# Substitutions in a minibinder against phosphoglycerate mutase

The starting design was a 65-residue minibinder that laid two helices against a mostly helical patch of the 2,3-diphosphoglycerate-dependent phosphoglycerate mutase from Actinomycetes.

Target sequence: MEVDLEWVGVLRHGESTGNVARETAEAAGADVIDIAERDADVPLTALGREQAAAAGELLAGHQPDVVVTSTYRRAWDTARLAAPAGVAIIPDERLRDRELGVLDLLTSRGVRERWPDEARRKRRLGRFYYRPPGGESWADVVLRVRPLLAELSAERPGARVLLSAHEMTVFALRYLLEGVPEPDLMRAAATTAVPNGSLTTWERARDGGFTMVLVPTTRR

Starting design: SDEEEEDEADRRKQLESLGKLQERYAKAKRKVDSGENPSVTEADLAYVEELERIINIALASLAAR

Modelled complex:
Amino acid sequence: MEVDLEWVGVLRHGESTGNVARETAEAAGADVIDIAERDADVPLTALGREQAAAAGELLAGHQPDVVVTSTYRRAWDTARLAAPAGVAIIPDERLRDRELGVLDLLTSRGVRERWPDEARRKRRLGRFYYRPPGGESWADVVLRVRPLLAELSAERPGARVLLSAHEMTVFALRYLLEGVPEPDLMRAAATTAVPNGSLTTWERARDGGFTMVLVPTTRR
Amino acid sequence: SDEEEEDEADRRKQLESLGKLQERYAKAKRKVDSGENPSVTEADLAYVEELERIINIALASLAAR
Repeated sequence: MEVDLEWVGVLRHGESTGNVARETAEAAGADVIDIAERDADVPLTALGREQAAAAGELLAGHQPDVVVTSTYRRAWDTARLAAPAGVAIIPDERLRDRELGVLDLLTSRGVRERWPDEARRKRRLGRFYYRPPGGESWADVVLRVRPLLAELSAERPGARVLLSAHEMTVFALRYLLEGVPEPDLMRAAATTAVPNGSLTTWERARDGGFTMVLVPTTRR
Repeated sequence: SDEEEEDEADRRKQLESLGKLQERYAKAKRKVDSGENPSVTEADLAYVEELERIINIALASLAAR
């Protein structure tokens, strides 16, 4: 796709109570993750707010023209804490986290124990195409992010756009902006850390494509 | 056996997640221990204590296996 933007950044939200709850359940060997809030409402932790503020310091050298944010509370709050003064923050539901359907709130063990046929189906189809019942594949996320990029390109040609969003968004942009093929993308996803509060950036090359300039990086 | 493979996979995941919790604890603890950070709140202190409690429970769970 042709994208008429100068610079694109993705800021993964700071640590959320959901991130801690998942690791707590996994470390305990539990099947279920104990999160009281619906996913859209899961807040940042105290550390997550620090990570967001630190990301704002990192952003000082990048000069985004606008911030577009996932409508999920953790990403919205990260955007508000990190965005430079005077830069508009615009919500867009197409940046929301990948929906997990029936696998939501389950640990790896929980999925294997409660949905063994789905675990097998995922192995057969691979991570990019597997769609949990009631949820989204990686391909589904790409399908909703692509029109967002096209709209930003048309409405703000040559702009520097920061996306405040989720880990999956980094890989969606590698696919869409760099043209990374699905098998290579899956290998990168298996080996690349995208820490909470990290910034990843791409710049437009002379040939019209994009190159990742900053790998997922934190101030702290 | 299949049961043994699942037990090993479960233990590996538990250890991986424990490591992530320990990293979160270390980061949170550094803020609280700096002594020069005026933004340290009661919520920051409570969070460090909660992570410590969670880590201890996970360690006990791993030791019991």

Along binder helix 1, D10 formed salt bridges with target R109 and R112, the stretch from K13 to L21 lay against target E23, E26 and A27, and R24 and K31 paired with target E15 and E50, respectively. On helix 2, Y47 hydrogen-bonded to target E15, while I54 and A58 touched target T24 and A27.

All structures and outcomes here came from prediction, and no affinity was measured. Substitutions always refer to the binder.

## L21N

L21, on helix 1, rested against target E23. In the L21N mutant, predicted binding was greatly diminished relative to the starting design. The variant could not be placed reliably on the target, so its contacts were unknown. A short polar side chain may have removed packing that seated the helix. L21 was kept.

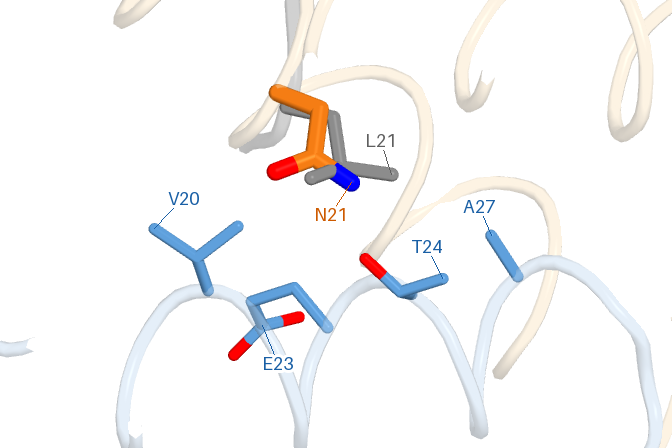
L21N laid onto the earlier design's pose, with the old side chain gray, the new one orange, and target V20, E23, T24 and A27 blue. Here and below, any dashes link polar atoms that lie close in one sampled model; the text follows the consensus of the predictions, so the two can differ.

## K31L

K31, late in helix 1, lay against target E50 and formed a salt bridge with it. When K31L was applied, binding was predicted to strengthen greatly. Leucine still touched E50, and binder D44 gained a contact with target A46 and a salt bridge with target R49. A compact nonpolar side chain probably let this end of the binder settle better than a long charged one. K31L became the best design so far.

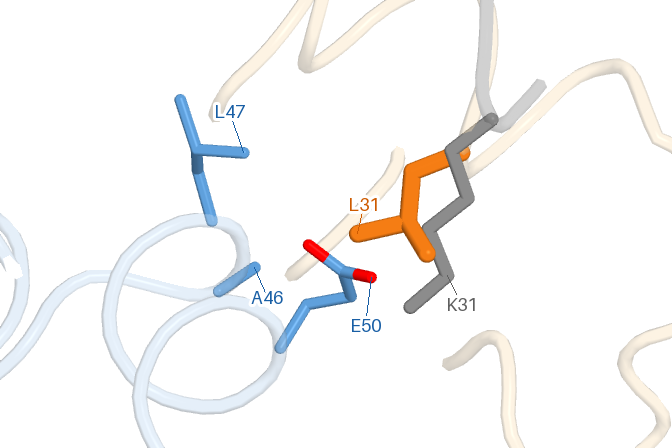
K31L beside target A46, L47 and E50.

## K20H

K20, on helix 1, leaned on target E23. The K20H variant was predicted to perform on par with the best design so far. Histidine kept the contact and added a hydrogen bond to E23, which may have done little more than replace bonds to water. K20 stayed.

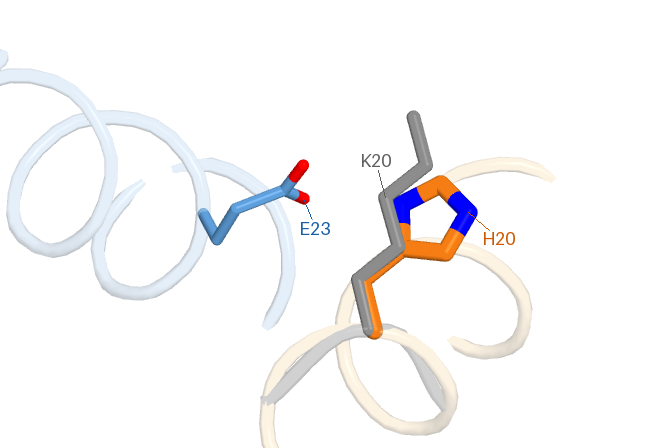
K20H beside target E23.

## L21I

L21I put an isomer in place of the leucine touching target E23. The predicted verdict was strongly unfavorable. Isoleucine still touched E23, but binder R24 lost its hydrogen bond to target N196. Hydrophobicity alone seemed insufficient, and branching next to the backbone may have disturbed how the helix sat. The substitution was dropped.

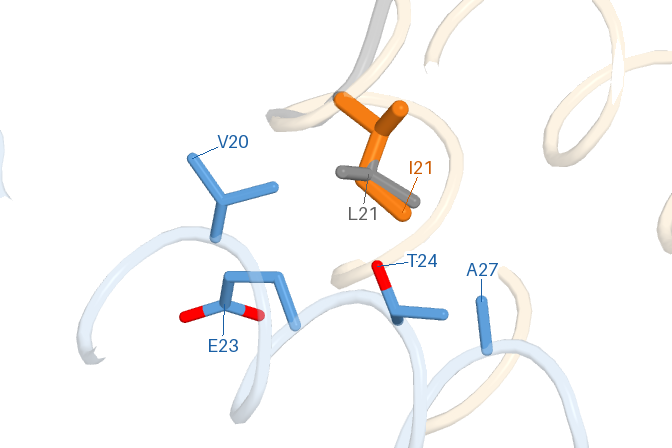
L21I with target V20, E23, T24 and A27.

## L21V

L21V shortened the same side chain beside target E23. Modelled binding deteriorated versus the best design so far. Valine touched target E23 and T24, and new contacts appeared elsewhere, although binder S17 no longer packed against E23. These contacts did not explain the decline. Valine, isoleucine and asparagine all favor helices less than leucine does, which may have contributed. L21 was retained.

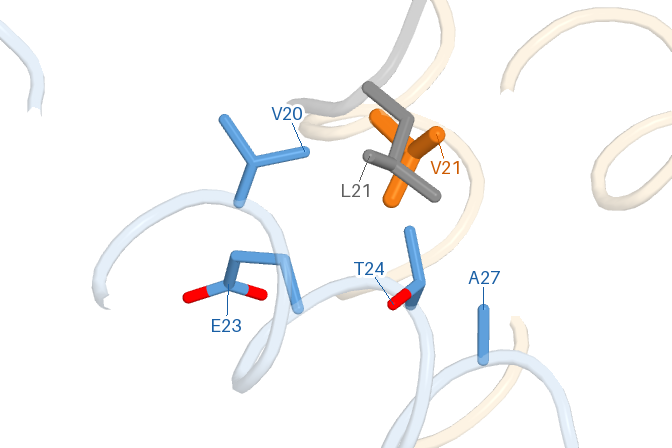
L21V with target V20, E23, T24 and A27.

## Y47F

Y47, on helix 2, hydrogen-bonded to target E15 and lay against target V20 and T45. Y47F amounted to a predicted improvement. Without the hydroxyl, the ring lost its hydrogen bond but touched target T17 as well as V20 and T45. Binder L31 reached target A46, binder L51 reached target V20, and the backbone of binder S39 bonded to target R49, while binder S17 stopped packing against target E23. The patch apparently suited a nonpolar ring. K31L+Y47F became the best design so far.

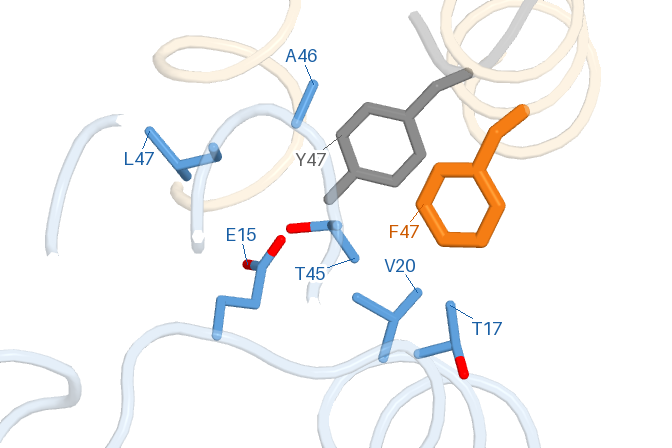
Y47F among target E15, T17, V20, T45, A46 and L47.

## L51Q

L51, on helix 2, sat against target V20. The L51Q mutant showed sharply diminished predicted binding. Glutamine kept that contact and hydrogen-bonded to target T24, but the binder shifted. Despite new contacts along helix 1, binder D10 lost its salt bridges with target R109 and R112, and binder K13 left target E26. Satisfying the polar amide may have drawn the binder out of position. L51 was kept.

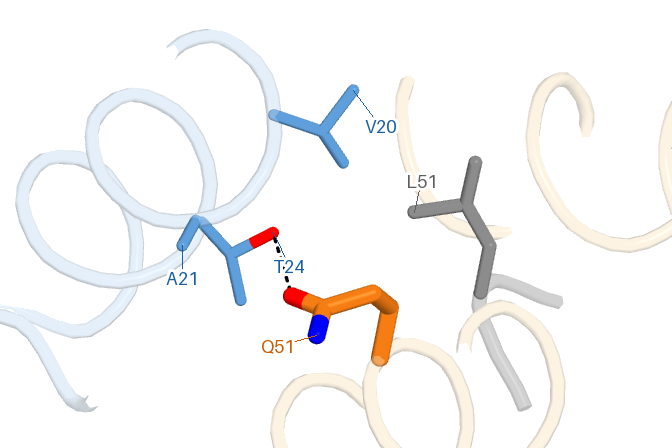
L51Q near target V20, A21 and T24.

## S39T

S39, in the loop between the helices, made a backbone hydrogen bond to target R49. With S39T applied, binding was expected to persist about unchanged. Threonine made the same bond, which presumably depended little on the extra methyl group. S39 stayed.

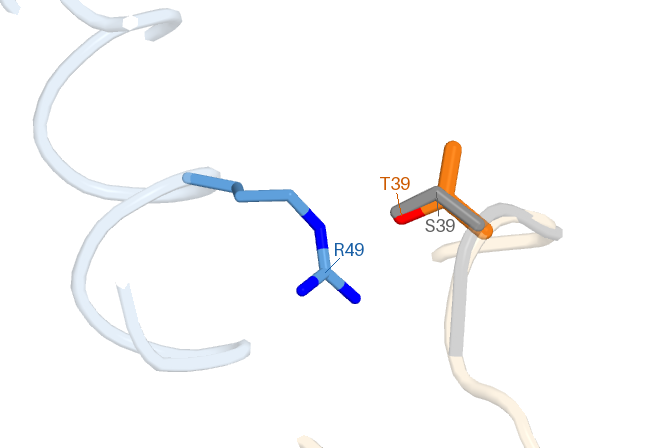
S39T beside target R49.

## Q14L

Q14, on helix 1, hydrogen-bonded to the backbone of target A27 and touched both A27 and G29. The Q14L variant was predicted to perform worse than the best design so far. Leucine kept only the packing against A27. Its inability to bond to the target backbone was the likely cost, and Q14 was retained.

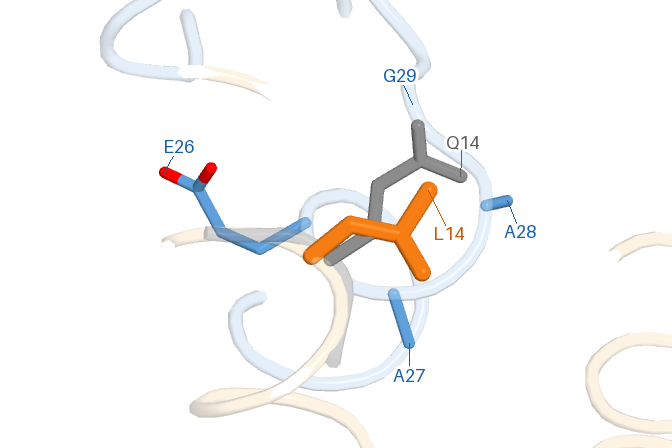
Q14L with target E26, A27, A28 and G29.

## L31K

L31 touched target A46 and E50, and L31K restored the original lysine, now alongside F47. The computed verdict was strongly unfavorable. The salt bridge to E50 returned, as did several other starting contacts, but binder R24, N37 and S39 lost their hydrogen bonds to target N196, E50 and R49, respectively. The charge pair seemed to come at the expense of the surrounding fit. L31 stayed.

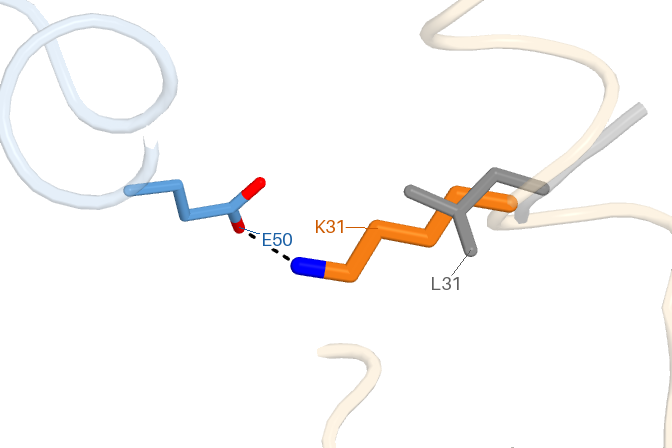
L31K beside target E50, with the old binder laid onto the new pose.

## K27R

K27, on helix 1, lay against target L47. With K27R, predicted binding held steady versus the best design so far. Arginine made the same contact, suggesting that either long side chain could cover this leucine. The substitution was not carried forward.

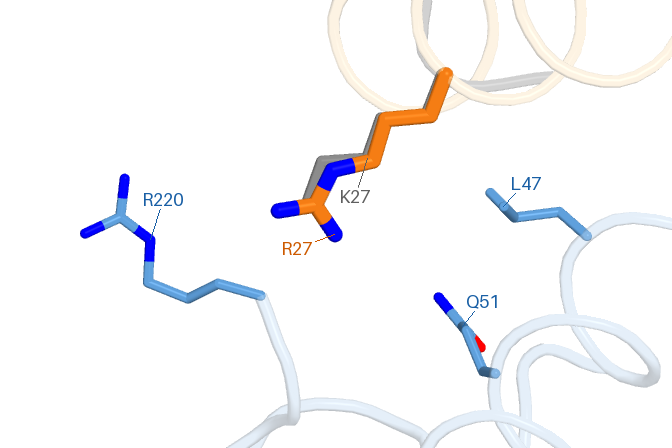
K27R with target L47, Q51 and R220.

## L31V

L31V shortened the leucine that touched target A46 and E50. It came out as a neutral change in predicted binding. Valine kept both contacts and added target L47, while binder L21 reached target T24. Nonpolar character appeared to matter more at position 31 than exact shape. L31 was kept.

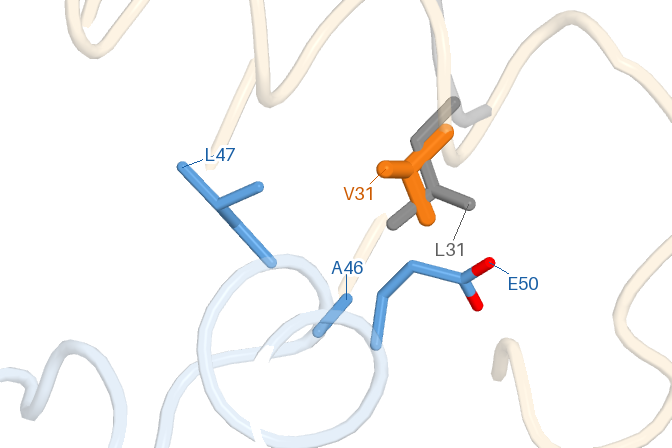
L31V beside target A46, L47 and E50.

## Q14H

Q14H replaced the glutamine that bonded to the backbone of target A27 and touched target G29. The mutant's predicted binding was diminished. Histidine touched only G29. Although it can donate a hydrogen bond, it lost this one just as leucine had, so glutamine's reach and geometry probably mattered. Q14 stayed.

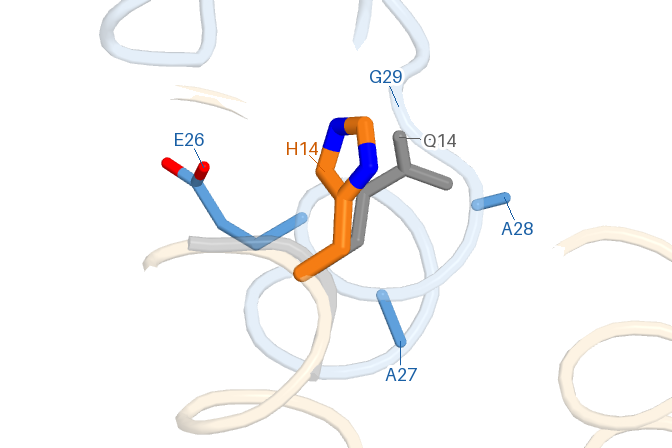
Q14H with target E26, A27, A28 and G29.

## L18I

L18, on helix 1, only grazed target A27. When L18I was applied, binding was predicted to remain about the same. Isoleucine and binder A58 both settled against A27, while binder L51 lost touch with target V20. The gains and the loss may have cancelled, and L18 was retained.

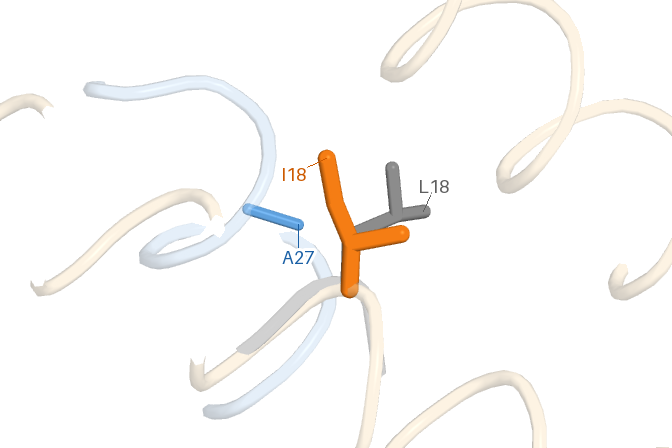
L18I beside target A27.

## L18E

L18E put a negative charge at the same position, on the fringe of target A27. The variant performed worse in prediction than the best design so far. Glutamate packed against A27, and binder R24 gained a salt bridge with target E23, so the contacts did not account for the result. A carboxylate may have been poorly suited to a target helix already carrying E23 and E26. The substitution was dropped.

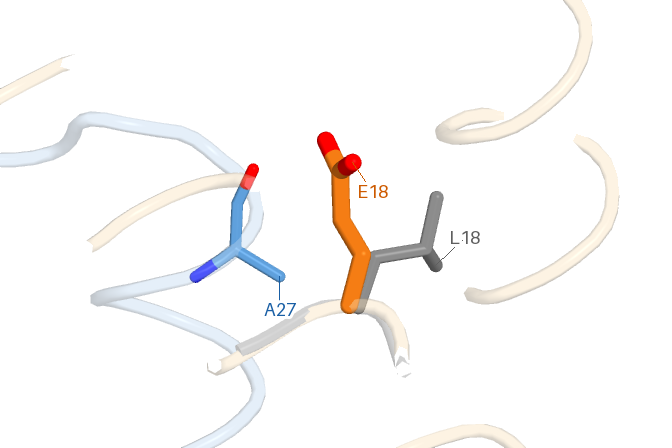
L18E beside target A27.

## D44H

D44, on helix 2, touched target A46 and formed a salt bridge with target R49. D44H was a setback for predicted binding. Histidine touched target A46 and E50 and hydrogen-bonded to E50, but the salt bridge was gone. Binder S39 also lost its bond to R49, and binder L31 and F47 lost contact with target A46 and T17, respectively. The negative charge had probably anchored this end of the interface. D44 was kept.

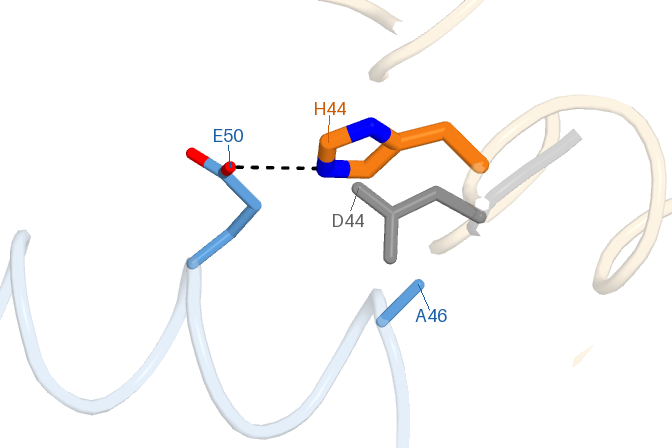
D44H with target A46 and E50, the old binder laid onto the new pose.

## The resulting design

The best design overall was K31L+Y47F. It was predicted to bind far better than the starting design, and its interface was modelled with confidence.

Final design: SDEEEEDEADRRKQLESLGKLQERYAKAKRLVDSGENPSVTEADLAFVEELERIINIALASLAAR

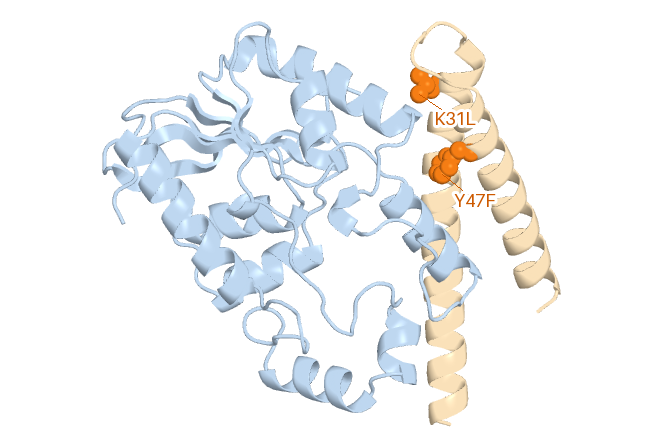
The whole final complex, with the target pale blue, the binder pale orange, and the K31L+Y47F side chains as orange spheres.

## What this target wants from a binder

The predictions favored nonpolar side chains at four binder positions: leucine at 21 against target E23, leucine or valine at 31 against target A46 and E50, phenylalanine at 47 over target T17, V20 and T45, and leucine at 51 beside target V20.

They also favored two specific polar residues: glutamine at 14 for the backbone of target A27, and aspartate at 44 for target R49. The best design retained salt bridges from binder D10 to target R109 and R112 and from binder R24 to target E15, though neither position was substituted. K20H, K27R, S39T and L18I were tolerated without predicted gain.

The predictions argued against lysine at 31, asparagine or β-branched residues at 21, glutamine at 51, glutamate at 18, leucine or histidine at 14, and histidine at 44. An added hydrogen bond or salt bridge was no guarantee of better predicted binding: both retained substitutions gave one up and gained contacts nearby.